Q: The target is a bacterial protein with a putative restriction endonuclease domain: MNLTIKDVERLQQNLQEEQHDYQIELQEGHILLMGPSDIESSEIGAQLIFLLKLWVNPRKLGRIFDSSGGFIMPNSDLRAPDVSFVAAARLKRTLRDFAELVPDLVVEIKSKTDRISKLEEKVKLFLELGARVGMLINPDELTVIVYRLHGEVEVLAGEDKLTIVELFPGWEVAISELWPPVFE

The starting binder is a nanobody: QVQLQESGGGLVMTGGSLRLSCAVSGRPRVIVQMAWFRQAPGKEREFVSGMLPLLERTYSADSVKDRFTISRDKTKNTVYLQMNSLKPEDTAVYYCAALFEGGISSEFRAEDMDYWGQGTQVTVSS

Modelled complex:
Amino acid sequence: MNLTIKDVERLQQNLQEEQHDYQIELQEGHILLMGPSDIESSEIGAQLIFLLKLWVNPRKLGRIFDSSGGFIMPNSDLRAPDVSFVAAARLKRTLRDFAELVPDLVVEIKSKTDRISKLEEKVKLFLELGARVGMLINPDELTVIVYRLHGEVEVLAGEDKLTIVELFPGWEVAISELWPPVFE
Amino acid sequence: QVQLQESGGGLVMTGGSLRLSCAVSGRPRVIVQMAWFRQAPGKEREFVSGMLPLLERTYSADSVKDRFTISRDKTKNTVYLQMNSLKPEDTAVYYCAALFEGGISSEFRAEDMDYWGQGTQVTVSS
């Protein structure tokens, strides 16, 4: 009845042989095939990764992943957050495979086709499964929502400062730095 | 344009065998489910046998699982239903259906299918 990680691995092999380019998740025993994201959400993800790596890399705090990295959850789901961070002690060397762990930080960025309530459910599930901090970035409203343990929720907008002191003490960026620029 | 075309139906005696074929034509992207459904007069369409081509797995309804076998010829893009030990209650119009990209599940629901064939009549006489 339920599909498994082994089924995902077999599917990936067969899709590569037929040259199909899909992202794959395993959610509650169902395999989801997803096409490419809109470039707005992709650009915001790249910007966040850049801002995080400016702090994380010189301090050797851990690893940051883009939307292509797959994580095997304790509930046997395979999930790929838009941006994720894993503390150095939890993954001392990278893997040529899915990682069997829940990232310390998980970030979802709303695309054109996403429903905000479904993304909120996804972020909260990551926290329930072991993430320390979750984020939901909504370009439609120009907001960032930070979800922490014990139901703590922080809503940021405008020139508010984003901080994640649990993982990156001393790091801060203005929310306005996340949005794609307009060039003349 | 995707098209499904069934063939192989007909009249057969109880205990006999038939092989149905479903040819897939057009430009399908990725087929995630292929299935046979059937509909007897006055009844709702019911699942018979299905497969997940990318996982090379097959499934059959309990009523037929020891008698019917679904298979695929990748080179001809054709799906078969081998029906053995046929019974009068197997009399129905048999439909081929396909689901392309999206969610992959081992549950085959008629309402999820993207494309359907026109149907082929199978009649099992006593």
């Amino acid at each position: 009845m339920n599909l498994t990680i082994k089924d995902v691995e077999r599917l990936q092999q067969n899709l590569q042989e037929e040259q199909h380019d899909y992202q794959i998740e395993l959610q509650e025993g169902h395999i989801l095939l997803m096409g490419p994201s809109d470039i707005e959400s992709s650009e915001i993800g790249a910007q966040l990764i850049f801002l995080l790596k400016l702090w994380v890399n010189p301090r050797k705090l851990g690893r940051i992943f883009d939307s292509s990295g797959g994580f095997i959850m304790p509930n046997s789901d395979l999930r790929a957050p838009d941006v994720s961070f894993v503390a150095a002690a939890r993954l001392k060397r990278t893997l040529r495979d899915f990682a069997e762990l829940v990232p310390d930080l998980v970030v979802e960025i709303k695309s054109k086709t996403d429903r905000i309530s479904k993304l909120e459910e996804k972020v909260k599930l990551f926290l329930e499964l072991g993430a320390r901090v979750g984020m939901l970035i909504n370009p439609d409203e120009l907001t960032v929502i930070v979800y922490r343990l014990h139901g703590e929720v922080e809503v940021l907008a405008g020139e508010d400062k984003l901080t994640i002191v649990e993982l990156f003490p001393g790091w801060e960026v203005a929310i306005s730095e996340l949005w794609p620029p307009v060039f003349e | 344009q995707v098209q499904l075309q069934e063939s192989g139906g007909g009249l057969v005696m109880t205990g006999g065998s038939l092989r149905l074929s479903c040819a897939v034509s057009g430009r399908p992207r990725v087929i995630v489910q292929m299935a046979w459904f059937r509909q007897a007069p006055g009844k709702e369409r019911e699942f018979v046998s299905g497969m997940l081509p990318l996982l090379e797995r097959t499934y059959s309804a309990d009523s037929v699982k020891d008698r019917f076998t679904i298979s695929r010829d990748k080179t001809k893009n054709t799906v078969y239903l081998q029906m053995n030990s046929l019974k009068p209650e197997d009399t129905a119009v048999y439909y081929c259906a396909a689901l392309f990209e999206g969610g992959i599940s081992s549950e085959f629901r008629a309402e999820d299918m993207d494309y359907w064939g026109q149907g082929t009549q199978v009649t099992v006489s006593s």

How does it sit?

A: All structures and outcomes here are computer predictions, untested by experiment. Numbering runs sequentially along each chain. The binder's CDR1 meets target L15, H20 and Y22, CDR2 lies along the target helix from D7 to L15, and CDR3 makes backbone hydrogen bonds to target strand residues I31 and L33. Each round edits the best design so far. Edited positions are the binder's, and the residues they touch are the target's.

Q: First come G to A at position 102 and S to Y at 106, in CDR3. G102 bonds to L33's backbone, S106 to M1's. Would these edits help or hurt the interaction?

A: Hurt, by prediction. No reliable bound arrangement emerges, so contacts can't explain it. The bulky tyrosine may fit poorly near M1.

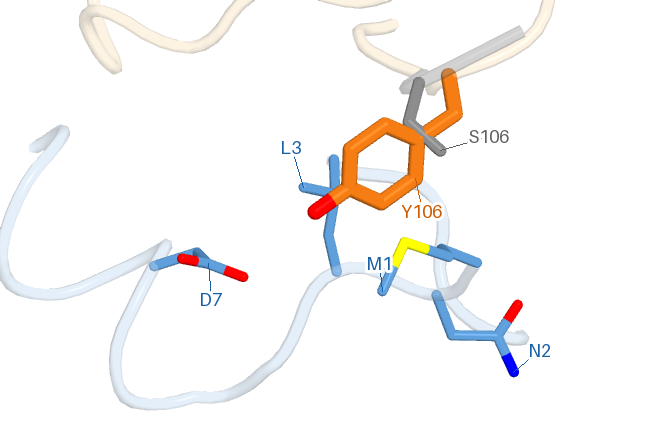
S to Y at 106 near target M1 and L3, with the old side chain gray, the new orange and target residues blue. The close-ups each come from a single predicted structure, whose polar contacts are dashed; the text goes by what most predictions agree on, which may be fewer bonds.

Q: Next, G to M at 102, by L33, and S to N at 105, which rests against H30. Would they compromise the hold?

A: Unlikely; the predicted hold stays about the same. M102 keeps the backbone bond and adds contact with Y22 and L33, so there seems to be room here. N105 still meets H30. The starting design stays.

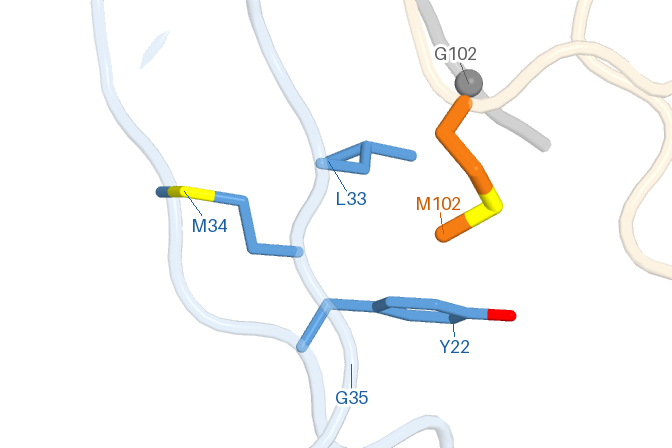
G to M at 102, near target Y22 and L33.

Q: Take L to V at 54 in CDR2, with S to N at 105. L54 touches L11 and L15, and S105 touches H30. Gain or loss?

A: A predicted loss, with no dependable placement of the binder. N105 was tolerated earlier, so suspicion falls on valine, perhaps too short to cover those leucines.

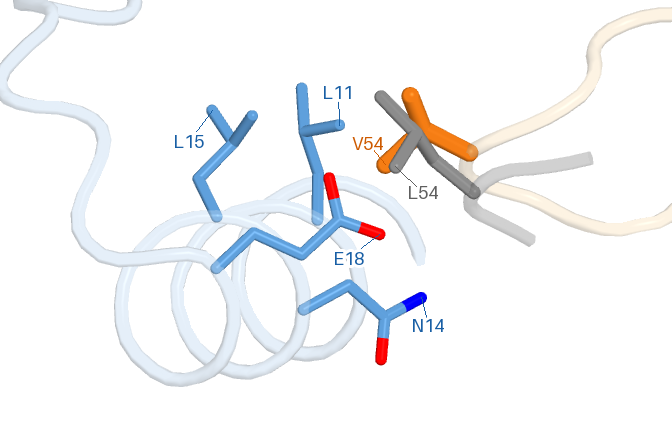
L to V at 54, near target L11 and L15.

Q: Now V to L at 30 in CDR1 and M to Y at 113 in CDR3. V30 touches L15, H20 and Y22; M113 has no lasting contact. Is the binder weaker?

A: No, stronger in prediction, and both edits are kept. L30 touches only H20 and Y22, and Y113 has no lasting contact either, so contacts leave the gain unexplained.

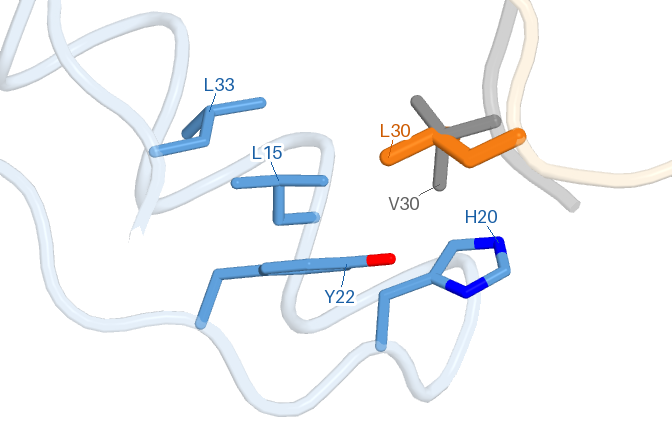
V to L at 30, near target L15, H20 and Y22.

Q: What about R to K at 57 in CDR2 and S to T at 105? R57 forms a salt bridge with D7, close to the like-charged R10, and S105 meets H30. Help or hurt?

A: Neither, really, as modelled, so neither is kept. K57 preserves the bridge and T105 the H30 contact, as suits conservative swaps.

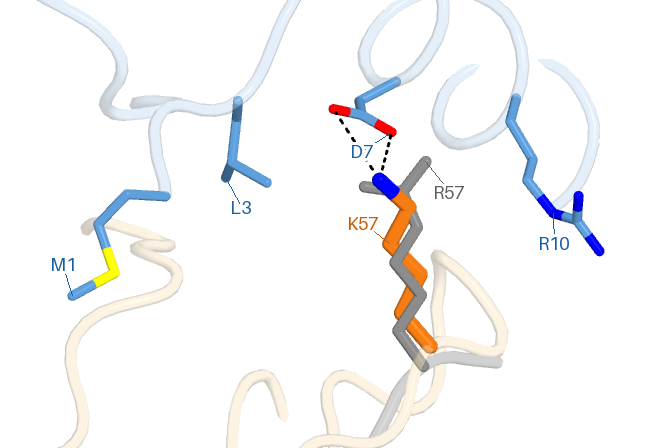
R to K at 57, near target D7 and R10.

Q: Consider L to F at 54 and G to S at 102. L54 touches L11 and L15, while G102 now only grazes I31 and L33. Is the hold compromised?

A: Unlikely; it is predicted to tighten, and both carry forward. F54 spans L11, N14, L15 and E18, while S102 stays marginal. The ring's wider coverage may contribute, but the edits came together.

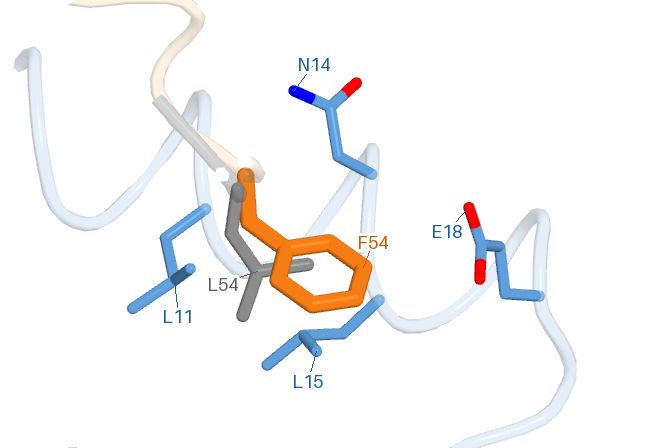
L to F at 54, near target L11, N14, L15 and E18.

Q: Then L to V at 55 in CDR2 and G to T at 103 in CDR3. L55 touches D7, R10 and L11; G103 brushes I31 and L32. Gain or loss?

A: A computed gain, and both stay. V55 keeps D7 and L11, and T103 reaches H30. Binder E56 now meets R10 and hydrogen-bonds to N14, so the smaller valine may let the loop settle differently.

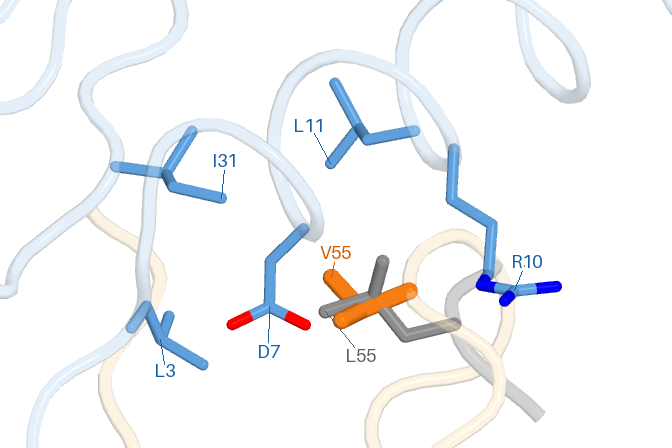
L to V at 55, near target D7, R10 and L11.

Q: Suppose E to T at 56 and S to T at 106. E56 makes a salt bridge with R10 and bonds to N14; S106 bonds to M1's backbone. Weaker?

A: Yes, predicted weaker. T106 keeps its bond and adds contact with M1 and L3, but short, neutral T56 hardly reaches R10 or N14. Losing those interactions is the likelier cause.

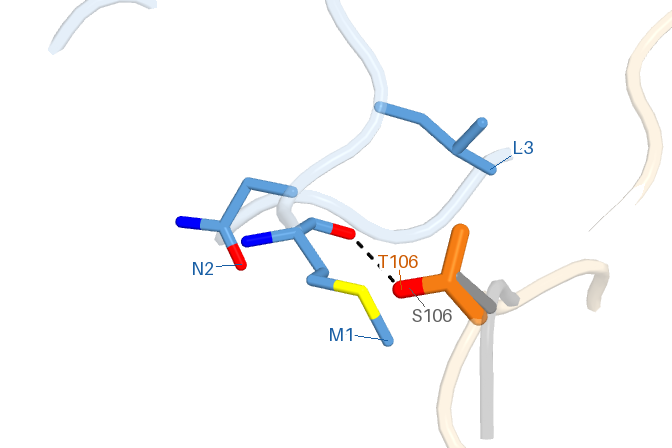
S to T at 106, near target M1 and L3.

Q: How about F to L at 54 and R to K at 57? F54 spans L11 to E18, and R57 pairs with D7. Help or hurt?

A: Neither, by prediction, so F54 and R57 remain. L54 gives up E18 but still covers L11 and L15, and K57 keeps the bridge. Covering those leucines may matter more than having a ring.

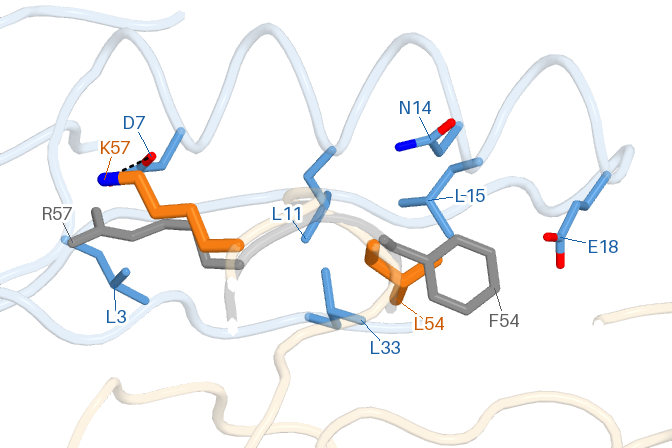
F to L at 54 and R to K at 57, near target D7, L11 and L15.

Q: Next, L to W at 52 in CDR2 and V to L at 55. L52 touches L3; V55 touches D7 and L11. Would that compromise the hold?

A: Yes, likely, as modelled. W52 adds M1 and L55 adds L3, but binder S105 loses H30. The extra bulk may shift the loops.

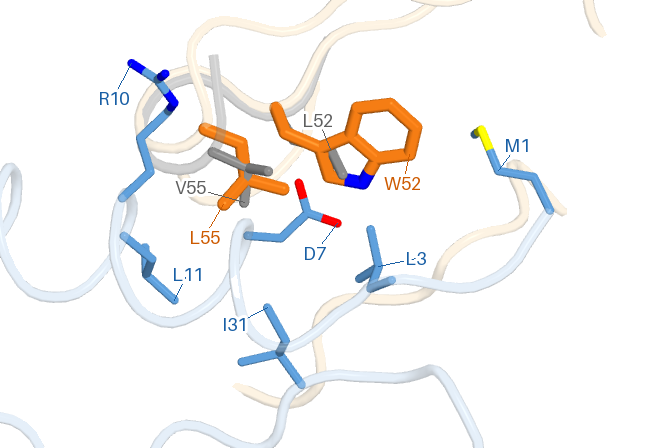
L to W at 52 and V to L at 55, near target M1, L3 and L11.

Q: Take T to A at 103 and S to N at 105, where both old residues lean on H30. Gain or loss?

A: Neither one is predicted, and neither edit is kept. A103 only skims I31 and L32, while N105 keeps H30. Threonine's contact at 103 seems dispensable.

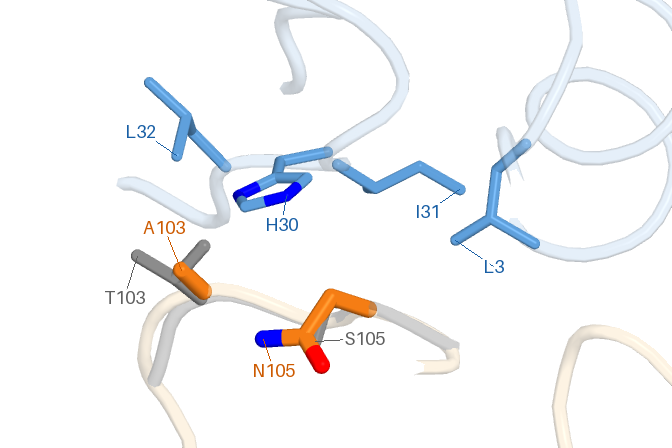
T to A at 103 and S to N at 105, near target H30, I31 and L32.

Q: R to K at 57 and S to T at 105 come up again, with R57 bridging to D7 and S105 against H30. Is the binder weaker?

A: No, predicted stronger, and both are kept. K57 and T105 touch the same partners, so contacts offer no explanation. This pair was neutral earlier, so its effect may depend on the surrounding residues.

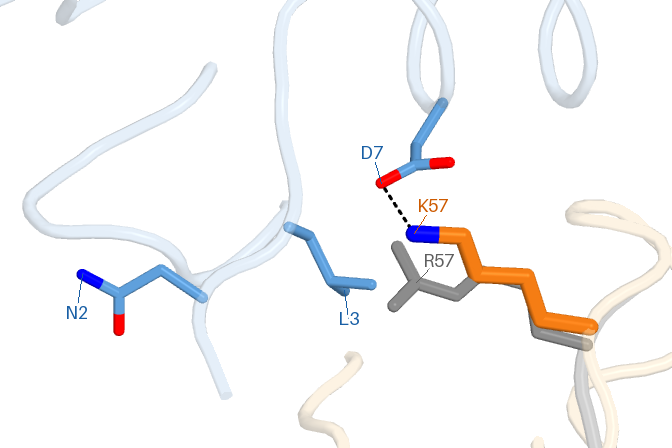
R to K at 57, near target L3 and D7.

Q: Now F to V at 54 and E to Y at 56. F54 covers L11 to E18; E56 engages R10 and N14. Help or hurt?

A: Hurt badly, by prediction. V54 touches only L11, and Y56 lies against R10 without the salt bridge or the N14 bond. Both nonpolar coverage and charge pairing are cut back, which probably explains the large drop.

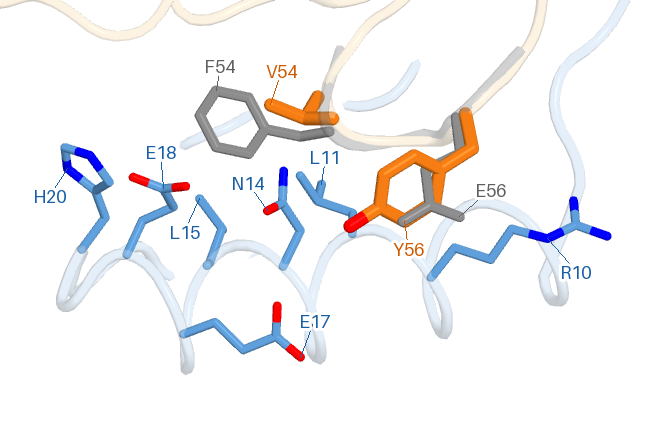
F to V at 54 and E to Y at 56, near target R10, L11, N14 and L15.

Q: Consider L to E at 30 and F to H at 54. L30 now touches L15, H20 and Y22, and F54 lies over L11 and L15. Is the hold compromised?

A: Yes, likely, in the prediction. E30 largely loses its partners, while H54 keeps most contacts and hydrogen-bonds to E18. Polar replacements probably suit this leucine-rich patch poorly.

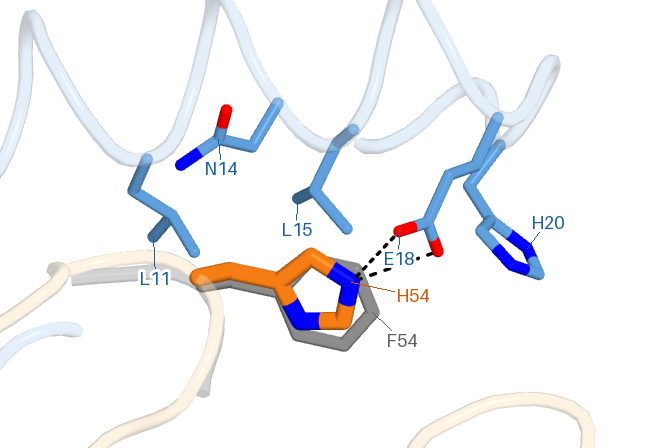
F to H at 54, near target L11, L15 and E18.

Q: Then V to L at 55 and E to D at 56. V55 touches D7 and L11; E56 engages R10 and N14. Gain or loss?

A: A computed loss. L55 adds L3, and D56 keeps the N14 bond but loses the salt bridge, perhaps being too short. Binder F54 also loses a backbone bond to L11, suggesting a shifted loop.

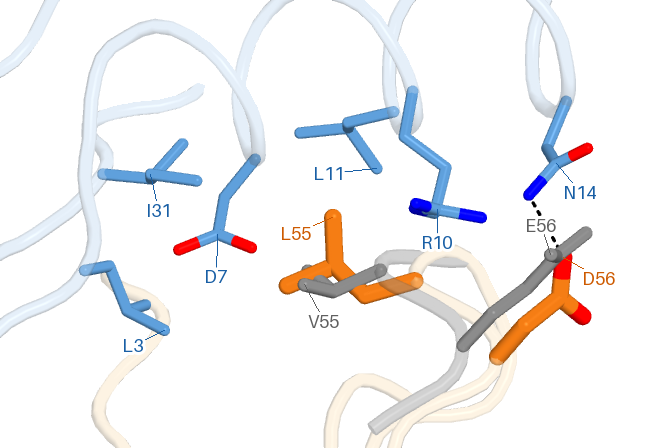
V to L at 55 and E to D at 56, near target R10, L11 and N14.

Q: What of S to L at 102 and T to V at 103? S102 bonds to L33's backbone, and T103 touches H30 and L32. Weaker?

A: No, predicted stronger, and both are kept. L102 retains the bond and nestles against Y22 and L33, while V103 makes only glancing contact. Nonpolar packing may help, though methionine made similar contacts earlier without a gain.

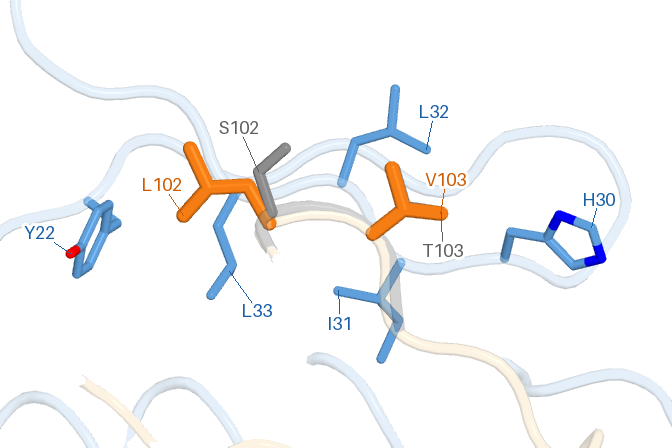
S to L at 102 and T to V at 103, near target Y22, H30 and L33.

Q: Which design is best overall?

A: That last one, predicted to bind far better than the start, with a confidently modelled interface: QVQLQESGGGLVMTGGSLRLSCAVSGRPRLIVQMAWFRQAPGKEREFVSGMLPFVEKTYSADSVKDRFTISRDKTKNTVYLQMNSLKPEDTAVYYCAALFELVITSEFRAEDYDYWGQGTQVTVSS

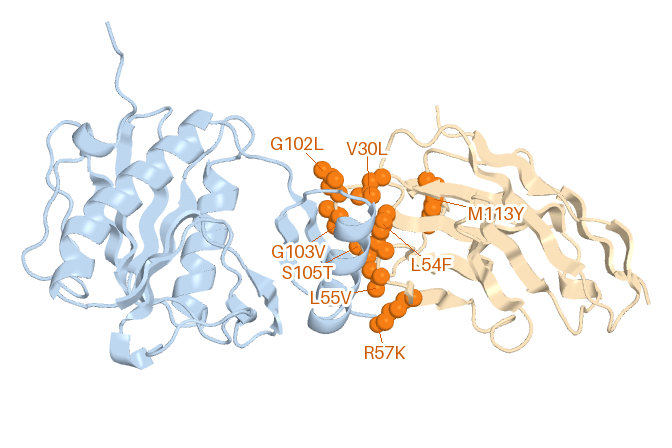
The final complex, target pale blue and binder pale orange, with side chains changed from the start as orange spheres.

Q: What does this target want from a binder?

A: Along the target helix, the predictions favor F or L at binder position 54 over L11 and L15, compact V at 55, E at 56 facing R10 and N14, and a positive charge at 57 for D7. Along the strand, they favor backbone bonds from binder 102 and 104 to L33 and I31, with nonpolar side chains at both. Leucine at 30 suits target H20 and Y22, and serine at 106 bonds to M1. Positions 103 and 105 seem tolerant.

They disfavor V or H at 54, replacing E56, an acid at 30, and added bulk at 52, 55 or 106. Since edits came in pairs, each single preference remains an inference.